# Fitting a nanobody to a HIT family hydrolase

The starting design is a nanobody with no dependable predicted position on its target, a HIT family hydrolase from Actinomycetes. All structures here are predictions, and the outcomes are computed from their interfaces, not measured.

Target: MPTTPPTELDCPFCKIAARGEEDTREVFRTESVVAFFPPEPATLGHTLLIPRTHARDIWDVSPDLASELGRATVTLAGAVRRAMRPDGLNVIQSNGAAATQTVMHLHVHVVPRWKGDAVGRIWPPETHYSEDDKDDAWEALRREFRS

Starting nanobody: DVQLVESGGGLVQAGGSLRLSCAASGFPVSDATMYWGRQAPGKGREWVSDITKRGDKTYYASSVKGRFTISRDNAKNTLYLQMNNLKPEDTALYYCVKFNPIRYHGYEFVWGQGTQVTVSS

Each step alters the template, the best design so far. Numbering runs sequentially along each chain, following no antibody scheme, and residues belong to the nanobody unless marked as the target's.

## Across the three CDR loops

Problem 1. What do Asp50Met in CDR2 and Tyr104Asp in CDR3 do?

Solution. The pair is predicted to be harmful. One loop loses an acid and the other gains one, but without a reliable pose, no contact explains the result.

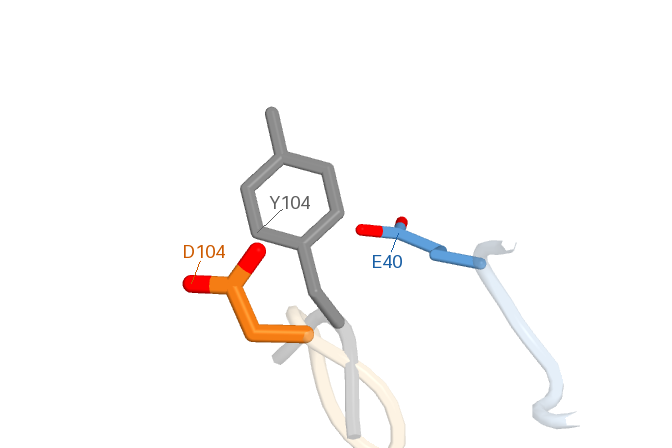
Tyr104Asp, with the old side chain gray, the new one orange and target Glu40 blue. Throughout, dashed lines are the polar contacts of just the one model drawn; the discussion ignores those that don't recur across predictions.

Problem 2. How do Phe99Tyr, Glu108Lys and Phe109Val fare in CDR3?

Solution. Together they are predicted to be harmful. They add a hydroxyl, reverse a charge and remove a ring, and the placement stays uncertain.

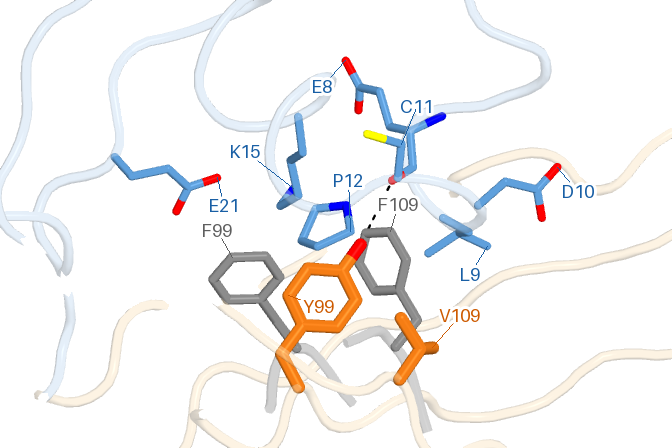
Phe99Tyr and Phe109Val, with target Leu9, Pro12, Lys15 and Glu21.

Problem 3. What about His105Phe in CDR3?

Solution. This swap is predicted to be harmful. A polar ring becomes hydrophobic, but neither version docks clearly enough to show why that matters.

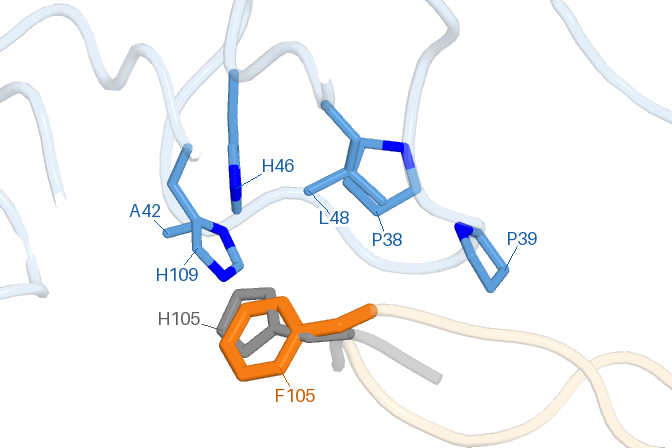
His105Phe, with target Pro38, Ala42, His46 and His109.

Problem 4. What follows from Tyr35Glu in CDR1, Arg54Asn in CDR2 and Phe99Gly in CDR3?

Solution. The combination is predicted to be harmful. Losing two rings may remove useful packing surface, though there is no trustworthy pose to check.

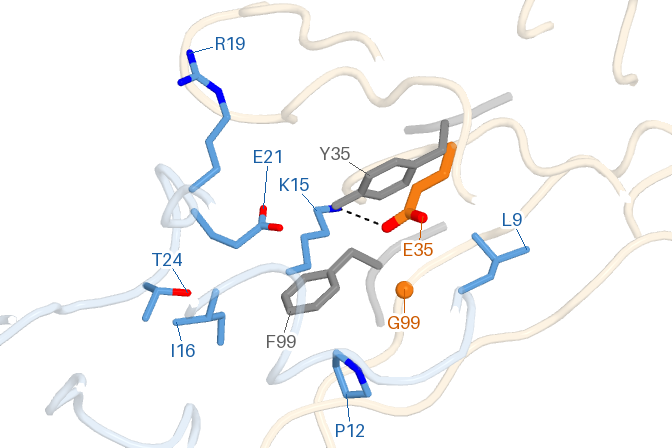
Tyr35Glu and Phe99Gly, with target Leu9, Pro12, Lys15 and Ile16.

Problem 5. How do Val97Ile and Tyr107Leu in CDR3 compare with the template?

Solution. These aliphatic replacements are predicted to be harmful. The interface remains unresolved, and the starting design is still the template.

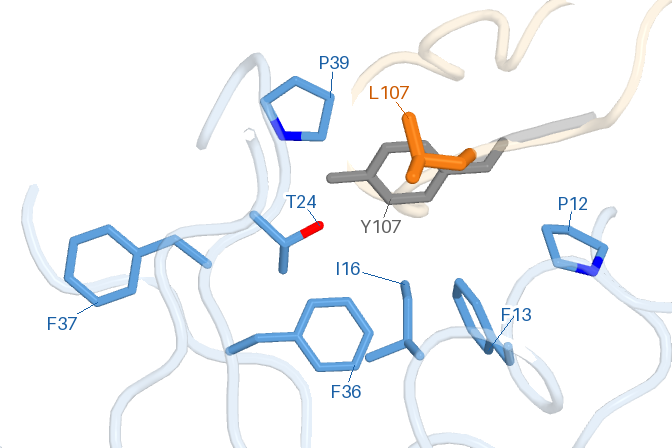
Tyr107Leu, with target Pro12, Ile16, Thr24 and Pro39.

Problem 6. What if Thr33Ser in CDR1 accompanies His105Phe?

Solution. The pair is predicted to be helpful, and both swaps enter the template. A credible pose emerges. Ser33 hydrogen-bonds to target Glu21 and, through its backbone, to target Asp23, while Phe105 rests against target Pro38, Ala42, His46 and His109.

Only Thr33Ser separates this design from step 3, so serine makes the difference when Phe105 is present. Perhaps shedding threonine's methyl group eases the approach to the target's acidic loop.

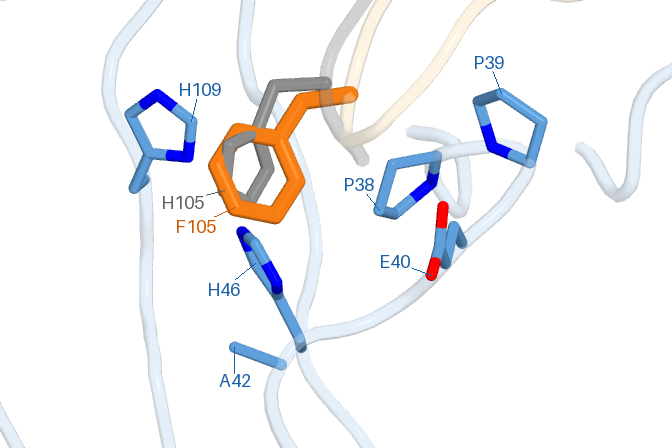
His105Phe, with target Pro38, Glu40, Ala42, His46 and His109.

## The target's Pro12 helix and neighbouring loops

Problem 7. What comes of Tyr35Asp, Gly55Arg and Pro101Ser, one in each CDR?

Solution. The trio is predicted to be very harmful, and the pose becomes uncertain. In the template, Tyr35 touches target Leu9 and Lys15 and hydrogen-bonds to target Glu21. Pro101 meets target Pro39, while Gly55 has no lasting partner. This step cannot assign the damage to any one swap.

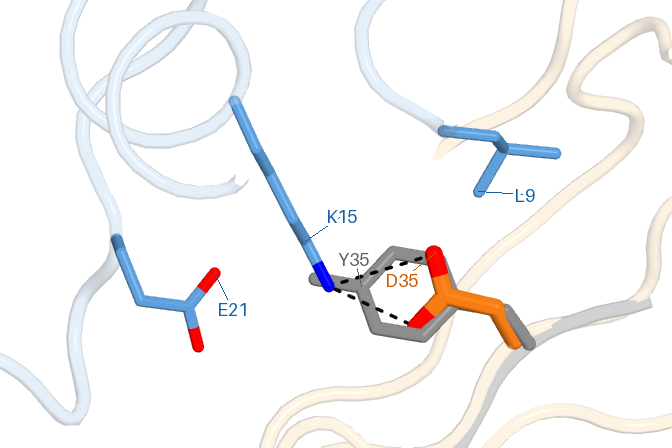
Tyr35Asp, with target Leu9, Lys15 and Glu21.

Problem 8. What does Asp50Asn do in CDR2?

Solution. It is predicted to be harmful. Asp50 forms a salt bridge with target Arg19, and with asparagine the nanobody has no clear placement. The amide is similar in size but neutral, suggesting that the charge matters.

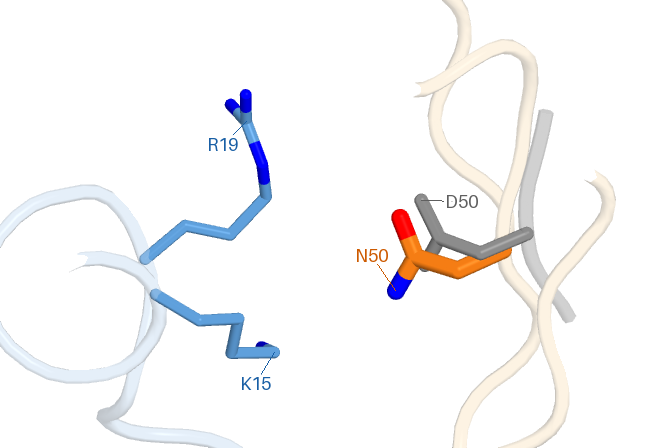
Asp50Asn, with target Lys15 and Arg19.

Problem 9. How do Lys53Arg in CDR2, Phe99Leu and the reversion Phe105His fare?

Solution. The set is predicted to be harmful, leaving no dependable pose. In the template, Lys53 lies against target Asp23, and Phe99 spans target Pro12, Ile16, Glu21, Asp23 and Thr24. Histidine may suit the patch around target Pro38 less well than phenylalanine, but its effect is not isolated.

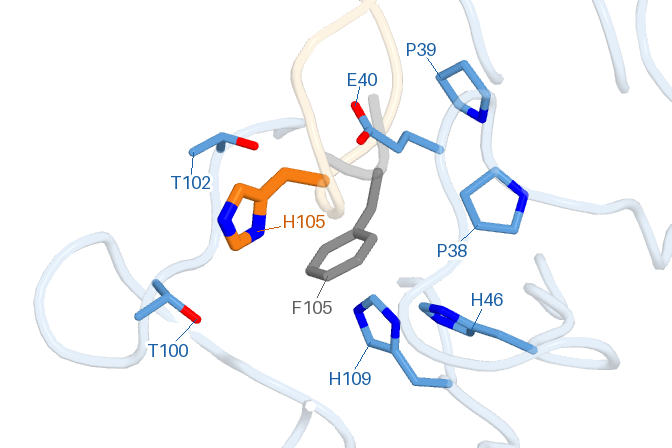
Phe105His, with target Pro38, His46 and His109.

Problem 10. What happens with Gly55Arg, Asp56Gly and Phe99Leu?

Solution. These swaps are predicted to be helpful, and all three are carried forward. Arg55 lies along target Glu22 and forms a salt bridge with it, while Gly56 removes an acid that sat near that same glutamate. Leu99 keeps only target Pro12 from the ring's former partners.

The nanobody also shifts. Ser33 trades its earlier bonds for a side-chain hydrogen bond to target Asp23, and Tyr35 leaves target Leu9. Framework Trp47 reaches target Lys15 and hydrogen-bonds to the backbone of target Glu8. Better charge matching plausibly drives the gain, though no swap earns sole credit.

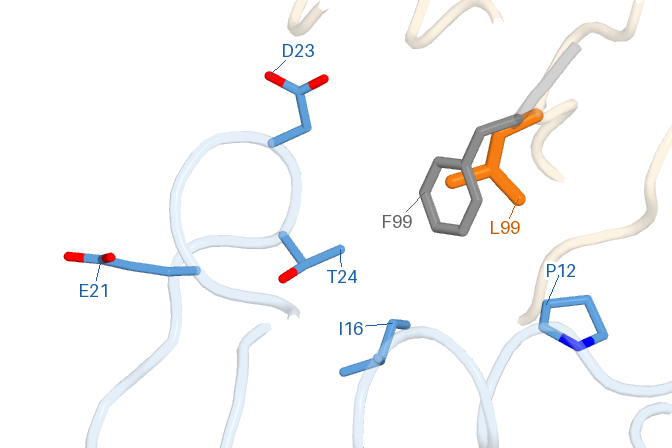
Phe99Leu, with target Pro12, Ile16, Glu21, Asp23 and Thr24.

Problem 11. What is the effect of Tyr35Pro?

Solution. The swap is predicted to be very harmful. Tyr35 leans on target Lys15, whereas proline finds no steady partner. Trp47 loses target Glu8 and Lys15, and new contacts from Trp47 to target Arg19 and Phe109 to target Cys11 apparently fail to compensate. Proline, rigid and lacking a backbone NH, may distort the local structure.

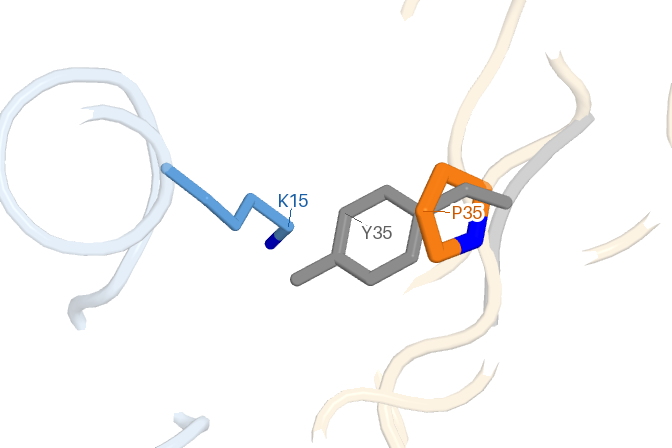
Tyr35Pro, with target Lys15 and the old binder laid onto the new pose.

## The CDR3 aromatics and the CDR2 flank

Problem 12. How does Tyr104Thr fare?

Solution. It is predicted to be very harmful. Tyrosine covers target Thr100 and Thr102. Threonine touches only the latter, although it adds a hydrogen bond there. The backbone bond from Arg103 to target Thr102 disappears, as does the bond from Trp47 to target Glu8. The ring's breadth seems to matter more than the new polar contact.

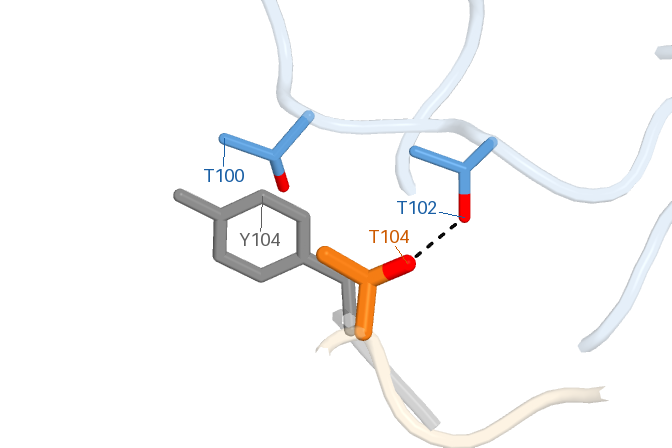
Tyr104Thr, with target Thr100 and Thr102.

Problem 13. What do Thr52Gln in CDR2 and Phe105Val do together?

Solution. They are predicted to be very harmful, and the pose is no longer reliable. Thr52 fits against target Glu22 and Asp23, where glutamine may be too long. Valine may be too small for the patch that Phe105 covers. Either or both could be responsible.

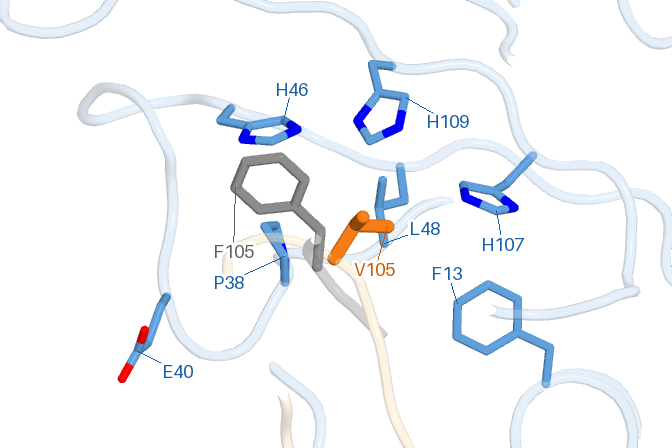
Phe105Val, with target Pro38, His46, Leu48 and His109.

Problem 14. What about Lys57Arg and Tyr59Phe in CDR2, plus Tyr107Phe?

Solution. Though conservative, the set is predicted to be harmful. Arg57 lacks the lysine's salt bridge to target Glu22, and Arg55 stops packing against that residue. Phe59 only grazes target Arg19, on which tyrosine rested. Phe107 exchanges target Thr24 for target Phe13. The CDR2 losses may outweigh the relief of Arg54 parting from the like charge of target Arg25.

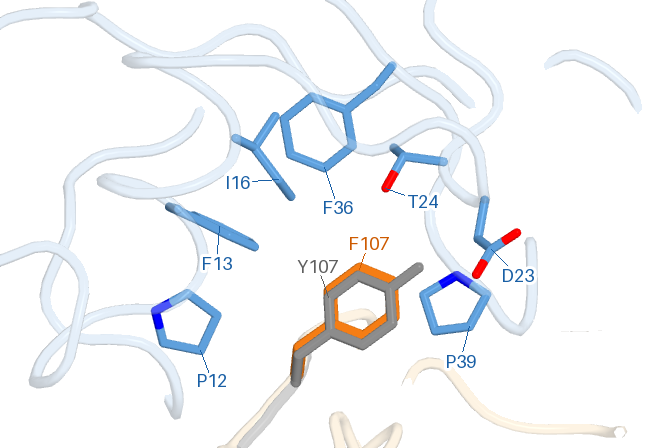
Tyr107Phe, with target Pro12, Phe13, Ile16, Thr24 and Pro39.

## CDR1 opposite target Lys15

Problem 15. What does Tyr35Asp do on its own?

Solution. This swap is predicted to be very helpful and joins the template. Where tyrosine only leaned on target Lys15, aspartate forms a salt bridge, and it also touches target Leu9. Ser33 gains a hydrogen bond to the same lysine, and Asp50 packs against it. Lys53 exchanges packing on target Asp23 for a backbone-to-backbone bond with target Glu22, while Trp47 gives up its bond to target Glu8 and its contact with target Lys15.

A short acid seems to let polar partners gather around the lysine. The same swap appears in step 7, which casts suspicion on Pro101Ser there, but the templates also differ.

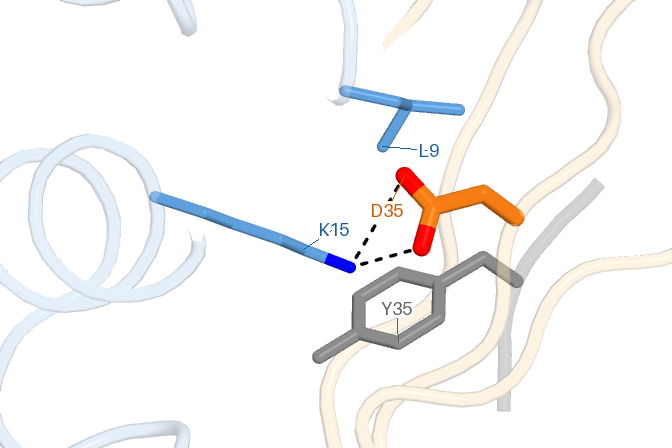
Tyr35Asp, with target Leu9 and Lys15.

## The whole interface

The best design comes from step 15 and carries Thr33Ser, Tyr35Asp, Gly55Arg, Asp56Gly, Phe99Leu and His105Phe. Its modelled interface is confident, and it is predicted to be far better than the start.

Final nanobody: DVQLVESGGGLVQAGGSLRLSCAASGFPVSDASMDWGRQAPGKGREWVSDITKRRGKTYYASSVKGRFTISRDNAKNTLYLQMNNLKPEDTALYYCVKLNPIRYFGYEFVWGQGTQVTVSS

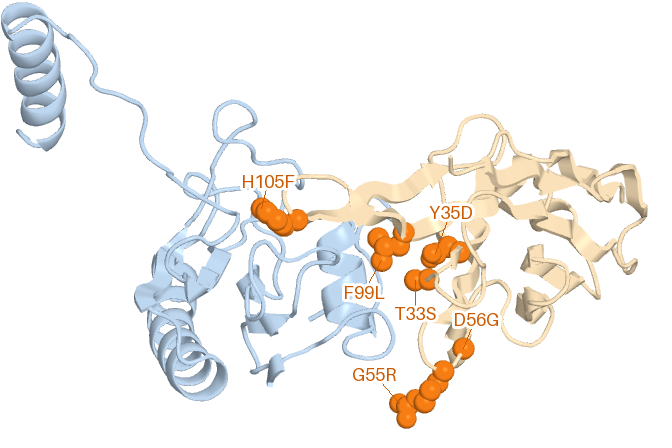
The final complex, with the target pale blue, the binder pale orange and side chains that differ from the start as orange spheres.

The predictions favor matched charges. Asp35 and Asp50 face target Lys15 and Arg19, while Arg55 and Lys57 meet target Glu22. Small hydroxyl side chains at 33 and 52 add hydrogen bonds, as does the CDR2 backbone.

They also favor a broad hydrophobic CDR3 surface. Leu99, Tyr107 and Phe109 gather around target Pro12, and Pro101 meets target Pro39. Aromatic rings suit position 104, against target Thr100 and Thr102, and probably 105, beside target Pro38 and His46.

The clearest things to avoid, by these predictions, are proline at 35, a neutral amide at 50 and a small side chain such as threonine at 104. Combined swaps argue more tentatively against an acid at 56 and against disturbing Thr52, Lys57, Tyr59 or Pro101.